# Side-chain swaps in a minibinder against a Streptomyces PASTA domain-containing protein

The starting design is a helical, 90-residue minibinder set against the strands of its target, a PASTA domain-containing protein from Streptomyces. All structures and binding changes here are computed by a model, not measured.

Target sequence: MSEKDEPNEPLPVMSEKKSEAWARHFAASMARSARVMVDDSTERPKVQGCTGKNGETAGDGRFSMDYAVRAPLPVADHATAVGRVREALEERGYEITGYQELQGDEPSVILEAVSRKDGFSVAVEGLPSSESLLFSVSTPCLLPPGAKQEKV

Starting binder sequence: MEDLVDILKKNPKLYFYFRRLYRRFMFDDDDEEKKKDFKELKKYAYKLVKDNPKYYDKMKEYDEDYDDDDNEEYREAMLKVFHQIANALR

Backbone model:
């Protein structure tokens, strides 16, 4: 079955506030799977404008939420914890798009996954210098409530 | 012109490093590190899209149209390109 990729397909509608809450919930779920406690003081929500698949821009306020938060964890436990997150994401239907153990100046364990149905992208990265895991969540392109989606 | 998705799939290590750097840029609080990360993101983005004229030429236009890397419109336009690349395989 050929997949149709229309630049004007309806965008999901979600407010910035709800998108942050959703991303925070996802990050908390990953942290529970990793058996770690998030450090709420480290949370960083960021809003980024998004474009169409071919770089088309619009004036309708479309955006994505990029959210991150850290949780303390000794380096020796990073690989095991990331493995637990991988299993949990696979059980939820996420596709693992990357897993690497990086060497060099800042060695780390990194996991990436995506939901093809929902368009959410998530990552977990071990940060050895700060002895923590970094959880990140990126939403698909979203349209604010009340905005009319522009054709591009 | 080669589709961006196909290009990124053919360059998995370079694309992985780009995504890692993009996340660091988005969540780094230090202004000097953000400036360094932005420069590196641009370098990697150019390498990734060199065979896709649509993205390559767009980035070139932004670099040619703006004289100051600190220009807000320039940075916003370029960040949208980086975001699209980072999420292209979603």
């Amino acid at each position: 079955m050929s997949e149709k990729d229309e630049p004007n397909e309806p965008l999901p509608v979600m407010s910035e506030k709800k998108s942050e809450a959703w991303a925070r919930h996802f990050a908390a779920s990953m942290a529970r799977s990793a058996r770690v406690m998030v450090d709420d003081s480290t949370e960083r929500p960021k809003v980024q404008g998004c474009t169409g698949k071919n770089g088309e821009t619009a004036g309708d306020g479309r955006f994505s939420m990029d959210y991150a938060v850290r949780a303390p964890l000794p380096v020796a436990d990073h690989a095991t914890a990331v493995g637990r997150v991988r299993e949990a994401l696979e059980e939820r239907g996420y596709e693992i798009t990357g897993y690497q153990e990086l060497q060099g100046d800042e060695p780390s364990v990194i996991l990436e996954a995506v939901s093809r149905k929902d368009g959410f992208s998530v990552a977990v990265e071990g940060l050895p210098s700060s002895e923590s895991l970094l959880f990140s969540v990126s939403t698909p392109c979203l349209l604010p409530p009340g905005a009319k989606q522009e054709k591009v | 012109m080669e589709d961006l998705v196909d290009i990124l799939k053919k360059n998995p290590k370079l694309y992985f490093y780009f995504r890692r750097l993009y996340r660091r840029f988005m969540f780094d609080d230090d202004d000097e590190e953000k400036k360094k990360d932005f420069k590196e993101l641009k370098k990697y983005a150019y390498k990734l899209v060199k065979d896709n004229p649509k993205y390559y030429d767009k980035m070139k236009e932004y670099d040619e149209d703006y004289d100051d890397d600190d220009n807000e419109e320039y940075r916003e336009a370029m960040l949208k390109v980086f975001h699209q690349i980072a999420n292209a395989l979603r």

The binder's helix 2 lies across the strands. Its Phe16 and Tyr17 rest on target Leu102, Arg19, Arg20, Arg23 and Arg24 pair with target glutamates, and Phe27 sits by target Ala68. Helix 4 meets the target loop around Asn54, while helix 5 and the tail run past target Gln48 and Ser138.

Each mutant is built from and compared with the working design, the best so far. Swapped residues always belong to the binder.

## Met26→Ile and Asn87→Met

Met26, in helix 2, rests on target Lys46 and Asp66. Asn87, in helix 5, grazes target Ser138. Are these swaps likely to strengthen binding?

Prediction: Yes, likely. This mutant becomes the working design.

Ile26 makes only light contact, but Met87 settles against target Ser138. Its longer, nonpolar chain may cover that surface better, though either swap could be responsible.

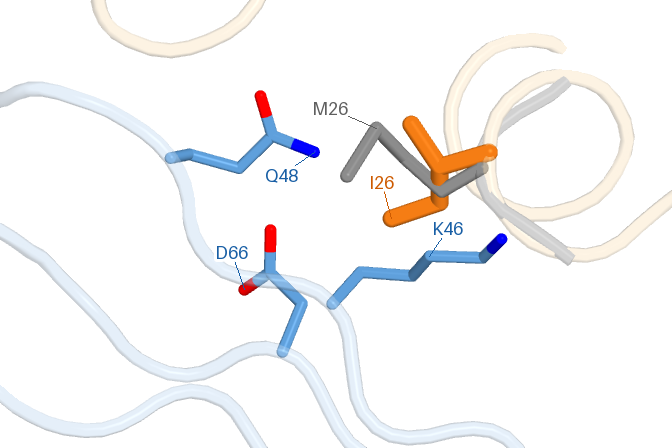
Met26→Ile beside target Lys46, Gln48 and Asp66, with the old side chain gray, the new one orange and target residues blue. Each close-up shows one of several predicted models, with close polar atoms joined by dashes; the text goes by what most predictions agree on, which may be fewer bonds.

## Arg20→Asp and Arg90→Tyr

Arg20, in helix 2, lies on target Ile110 and forms a salt bridge with Glu125. Arg90, the binder's last residue, hydrogen-bonds to target Ser64, Ser138 and the Thr139 backbone. Does this mutant have better affinity than the working design?

Prediction: No, far poorer affinity.

The model cannot place it reliably. Aspartate would bring negative charge toward target Glu125, and tyrosine lacks arginine's flexible hydrogen-bonding reach, so both are suspects.

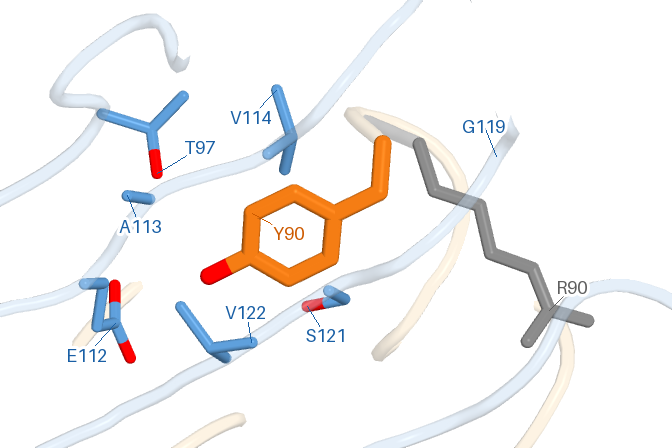
Arg90→Tyr, overlaid on the earlier design's pose, near target Glu112, Val114, Gly119 and Ser121.

## Asn11→Gln, Lys54→Ile, Asn71→Asp and Gln84→Ser

Loop residues Asn11 and Asn71 have no lasting target contact. Lys54, in helix 4, leans on target Asn54, and Gln84, in helix 5, hydrogen-bonds to target Thr51. What is the verdict: tighter, looser or the same?

Prediction: About the same. The working design stays.

Ser84 keeps the hydrogen bond, Ile54 brushes target Asn54, and the loop positions remain uninvolved. Little changes at the interface, which probably explains the result.

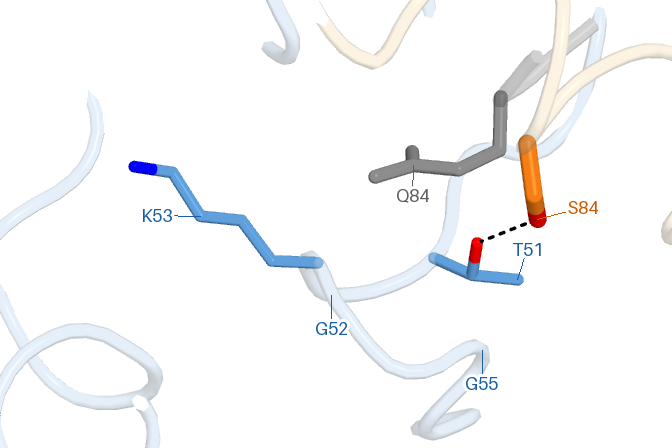
Gln84→Ser beside target Thr51, Gly52, Lys53 and Gly55.

## Arg23→Lys and Arg90→Gln

Arg23, in helix 2, lies over target Ala123 and pairs with Glu112. Arg90 hydrogen-bonds around target Ser138. In which direction do these swaps push binding?

Prediction: Steeply downward.

No dependable pose emerges. Lysine keeps the charge at 23, so either arginine's broad, flat tip matters there, or the shorter, neutral Gln90 is costly, or both.

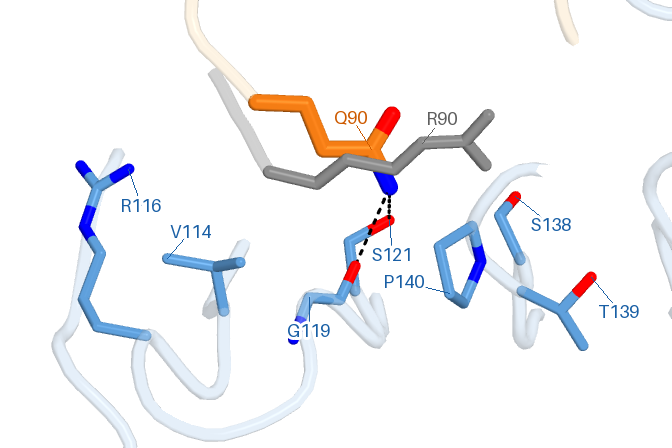
Arg90→Gln near target Arg116, Ser138, Thr139 and Pro140.

## Arg23→Glu and Phe27→Ile

Arg23 pairs with target Glu112. Phe27, late in helix 2, spreads over target Arg44, Lys46, Asp66, Tyr67, Ala68 and Ser136. How does binding shift, if at all?

Prediction: It shifts far downward.

The model finds no trustworthy placement. Glu23 would face a like charge, and isoleucine probably cannot cover the patch that the aromatic ring does.

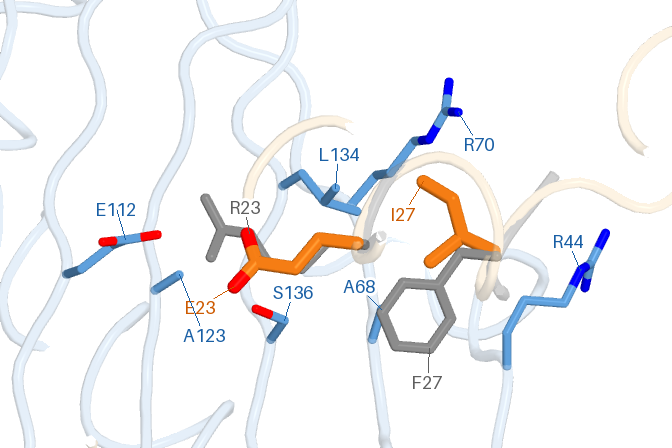
Phe27→Ile and Arg23→Glu, overlaid on the earlier design's pose, near target Arg44, Ala68, Glu112 and Ala123.

## Arg20→His, Asp28→Ala, Glu40→Lys and Lys54→Ile

Arg20 contacts target Ile110 and Glu125, and Lys54 leans on target Asn54. Asp28, in a loop, and Glu40, in helix 3, have no regular partners. What would you expect?

Prediction: Expect stronger binding, probably. This becomes the working design.

The binder repositions. His20 keeps Ile110 and hydrogen-bonds to Glu125, Ala28 skims target Arg44 and Arg70, Lys40 grazes target Asp105, and Ile54 rests on Asn54. The binder's Tyr22 gains a hydrogen bond to target Gln48. Reversing the charge at 40 may suit the acidic target loop nearby, but no swap is isolated.

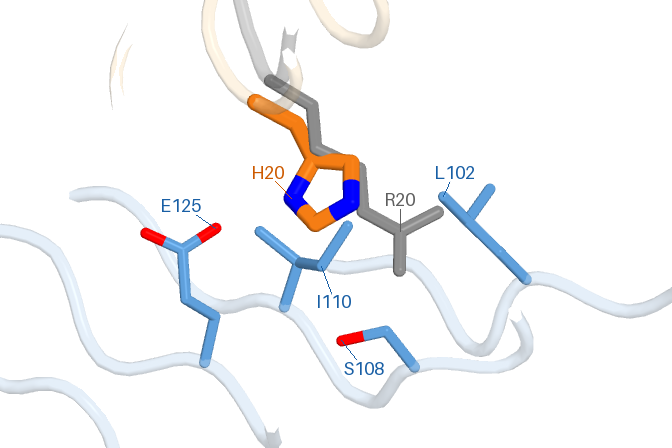
Arg20→His among target Leu102, Ser108, Ile110 and Glu125.

## Arg23→Tyr and Arg90→His

Arg23 now bridges target Glu112 and Glu125, while Arg90 pairs with target Asp66. Are these swaps likely to strengthen binding?

Prediction: No, they probably weaken it greatly.

The mutant's position is too uncertain to read contacts. Tyrosine and a mostly uncharged histidine would be poor substitutes in those salt bridges.

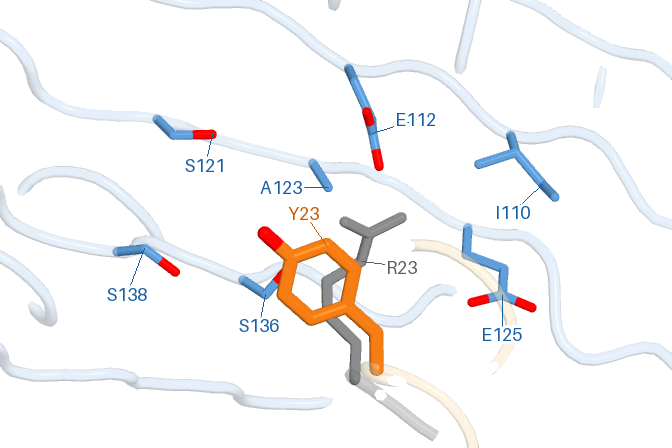
Arg23→Tyr near target Glu112, Ala123, Glu125 and Ser138.

## His20→Arg and Lys40→Glu

These swaps restore two starting residues. His20 touches target Ile110 and Glu125, and Lys40 grazes target Asp105. Does affinity improve?

Prediction: No, poorer affinity.

Arg20 forms a salt bridge with Glu125, as does the binder's Arg24, while Arg23 loses its own. Glu40 has no stable contact. Arginines may be competing for one carboxylate, or the acid at 40 may be unwelcome. At least one of His20 and Lys40 appears useful.

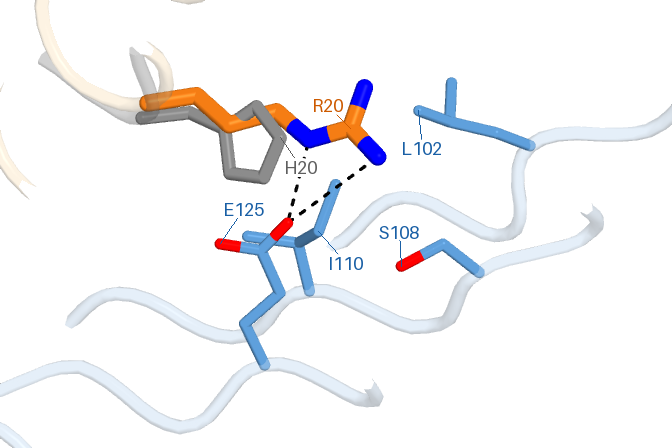
His20→Arg among target Leu102, Ser108, Ile110 and Glu125.

## Lys13→Phe, Arg24→Tyr, Asn52→Ser and Leu79→Phe

In helix 2, Lys13 grazes target Gln100 and Arg24 pairs with target Glu106. Loop residue Asn52 brushes target Asn54, and Leu79, in helix 5, brushes target Gln48. Tighter, looser or the same?

Prediction: Much looser.

Tyr24 hydrogen-bonds to Glu106 and meets target Leu127, and Phe79 presses on Gln48. Phe13 still only grazes, and Ser52 loses contact. The binder's Met87 leaves target Ser64 and Cys141, and its Asp29 loses target Arg70. The new rings may disturb the fit, besides costing Arg24's salt bridge.

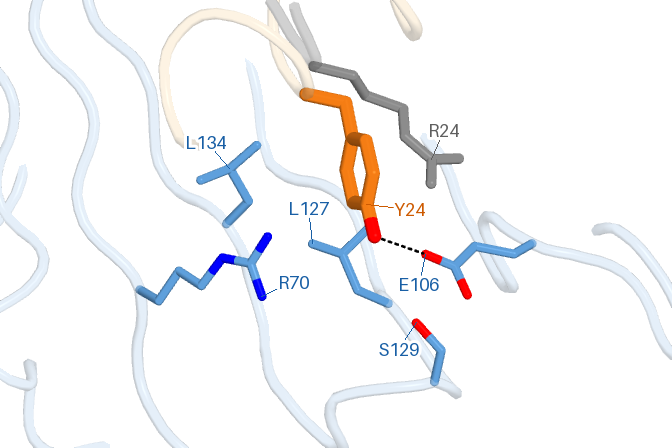
Arg24→Tyr near target Arg70, Glu106 and Leu127.

## Tyr22→His, Lys40→Leu, Tyr55→Ile and His83→Ile

Tyr22, in helix 2, hydrogen-bonds to target Gln48, and Lys40 lies near Asp105. Tyr55, in helix 4, bonds to the backbone of target Lys53 and Gly55. His83, in helix 5, rests on Gln48 and bonds to target Ser64 and the Gly49 backbone. Which way is binding pushed?

Prediction: Sharply downward.

The pose moves. His22, Ile55 and Ile83 all lose steady contact, and Leu40 merely skims target Glu106. Isoleucine side chains cannot hydrogen-bond, which likely hurts against this polar region.

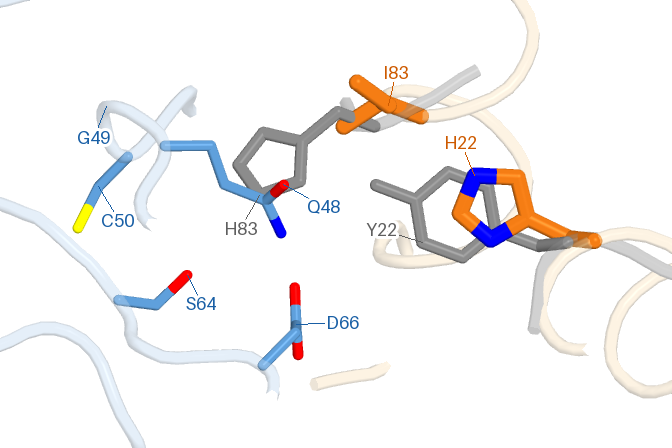
His83→Ile and Tyr22→His near target Gln48, Gly49, Ser64 and Asp66.

## Arg23→His and His83→Arg

Arg23 bridges target Glu112 and Glu125, and His83 contacts target Gln48, Gly49 and Ser64. How does binding shift when they trade side chains?

Prediction: It shifts a long way downward.

Arg83 keeps Gln48 and Ser64 and adds a salt bridge to target Asp66. His23 retains only a hydrogen bond to Glu125, and helix 2 loses contacts with target Gln100, Leu102 and Ile110 as the binder moves. The new salt bridge apparently cannot offset these losses.

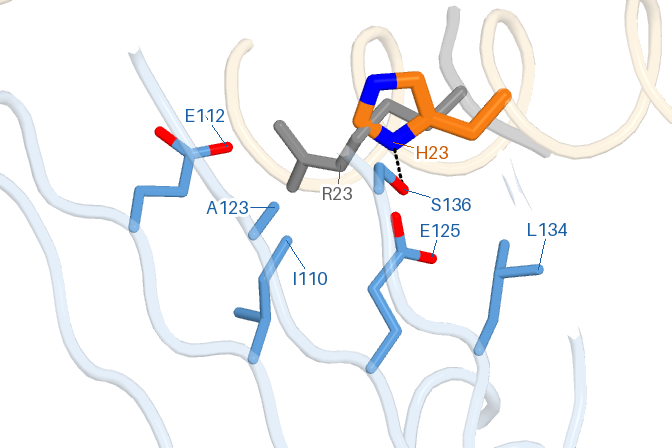
Arg23→His near target Ile110, Glu112, Ala123 and Glu125.

## Asp3→Gln, Tyr22→His, Ala28→Trp and His83→Glu

Asp3, near the binder's start, grazes target Lys53 and Asn54, and Ala28 skims target Arg44 and Arg70. Tyr22 and His83 both engage target Gln48. What would you expect?

Prediction: Expect weaker binding, likely.

In a shifted pose, Gln3, His22 and Trp28 find no lasting partners, and Glu83 only brushes target Thr51. Losing the hold around Gln48 is a plausible cause.

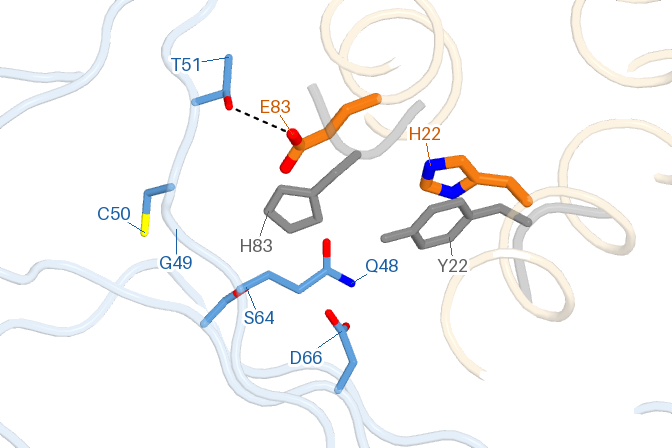
His83→Glu and Tyr22→His near target Gln48, Thr51, Ser64 and Asp66.

## Asp37→Phe

Asp37, in helix 3, sits close to the similarly charged target Glu106. Is this swap likely to strengthen binding?

Prediction: Yes, likely. The mutant becomes the working design.

Phe37 has no steady contact itself, but the binder's Lys36 now pairs with Glu106 and its Arg24 settles on target Leu127. The gain belongs to this lone swap and probably comes from relieving repulsion.

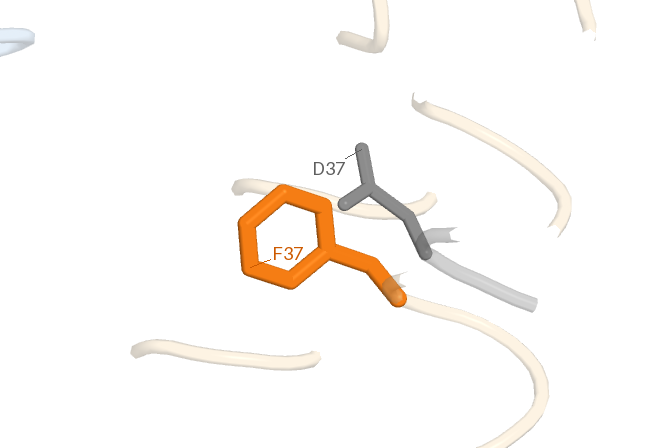
Asp37→Phe, with no target residue near enough to draw.

## Tyr17→Leu and Leu21→Phe

In helix 2, Tyr17 rests on target Leu102, while Leu21 has no regular contact. Does affinity improve?

Prediction: No, about equal affinity. The working design stays.

Leu17 still meets Leu102, and Phe21 just reaches it. Nonpolar contact seems sufficient here, without tyrosine's hydroxyl.

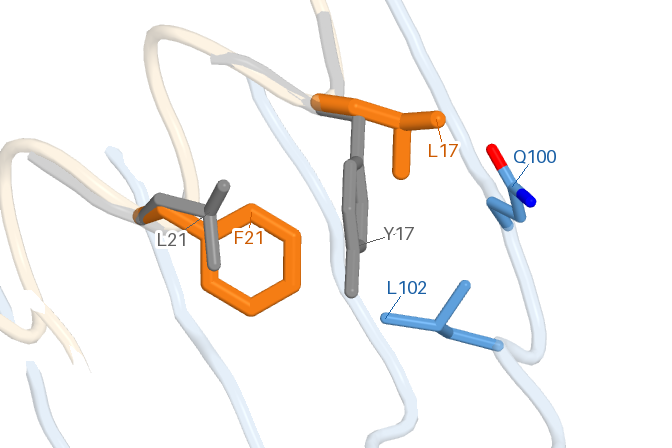
Tyr17→Leu and Leu21→Phe beside target Gln100 and Leu102.

## Arg23→Tyr and His83→Gln

Arg23 pairs with target Glu112 and Glu125, and His83 engages target Gln48 and Ser64. Tighter, looser or the same?

Prediction: Far looser.

The binder shifts. Tyr23 hydrogen-bonds to target Ser138 instead of the glutamates, and Gln83 holds Gln48 but not Ser64. Neutral hydrogen bonds seem a poor exchange for the salt bridges, though Gln83 may share the blame.

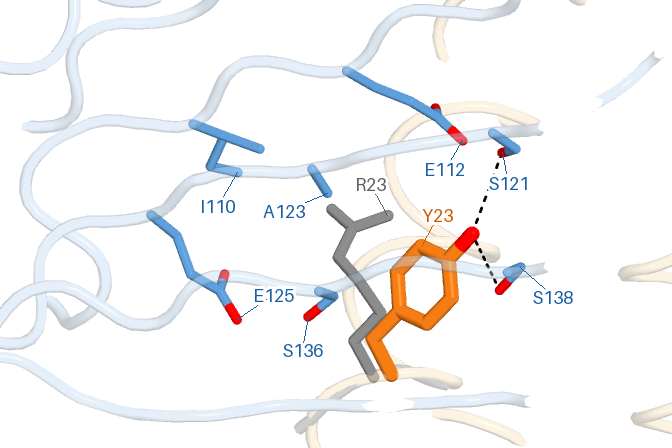
Arg23→Tyr near target Glu112, Ala123, Glu125 and Ser138.

## Phe16→Tyr, Phe27→Tyr, Leu79→Phe and His83→Tyr

Phe16, in helix 2, covers target Gly98, Tyr99, Gln100, Ile110 and Glu112. Phe27 covers target Arg44 and Asp66 through Ala68. Leu79 brushes target Lys46 and Gln48, and His83 engages Gln48 and Ser64. Where does binding go?

Prediction: Strongly downward.

Tyr16 moves toward target Thr97, keeping only Glu112 of its old partners. Tyr27 hydrogen-bonds to the Tyr67 backbone, Tyr83 keeps histidine's contacts, and Phe79 presses on Gln48. The binder's Tyr22 loses Gln48, and its Met87 loses target Ser64 and Pro140. The larger side chains may crowd an already close fit.

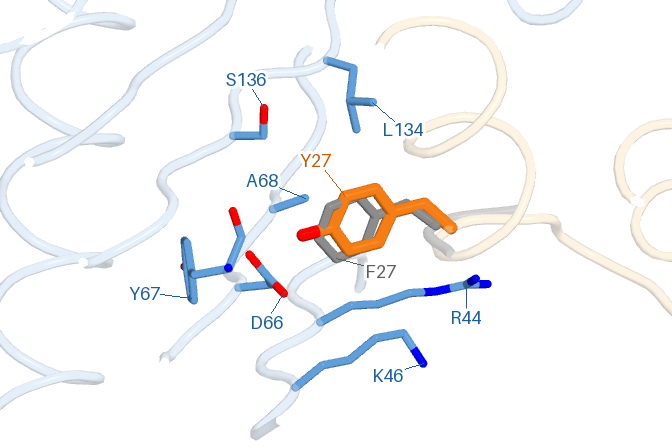
Phe27→Tyr near target Arg44, Lys46, Asp66, Tyr67 and Ala68.

## The final design

The best design overall carries Arg20→His, Met26→Ile, Asp28→Ala, Asp37→Phe, Glu40→Lys, Lys54→Ile and Asn87→Met. It is predicted to bind far better than the start, with a confidently modelled interface.

Final binder sequence: MEDLVDILKKNPKLYFYFRHLYRRFIFADDDEEKKKFFKKLKKYAYKLVKDNPIYYDKMKEYDEDYDDDDNEEYREAMLKVFHQIAMALR

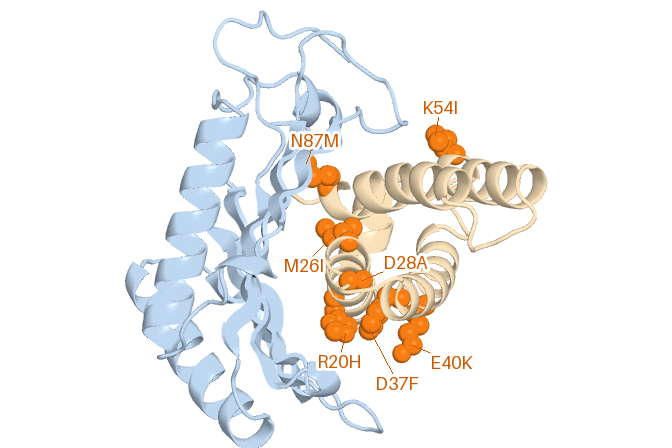
The whole final complex, with the target pale blue, the binder pale orange and side chains that differ from the start as orange spheres.

## What this target wants from a binder

The predictions favor arginine at binder position 23, between target Glu112 and Glu125, and at 90, by target Asp66. Every mutant replacing either falls sharply, although each carries another swap too.

They also favor phenylalanine at 16 and 27 to cover the strands, nonpolar contact from 17 to target Leu102, and hydrogen-bonding Tyr22 and His83 around target Gln48. His20 with Lys40, and Ile26 with Met87, are supported as pairs.

On this computed evidence, avoid an acid at 37, near target Glu106, and be wary of acids at 20, 23 and 40, which also lie toward acidic target residues. Be cautious with extra bulk at 16, 27 and 79, since the mutants that add it fare much worse even as they gain new contacts.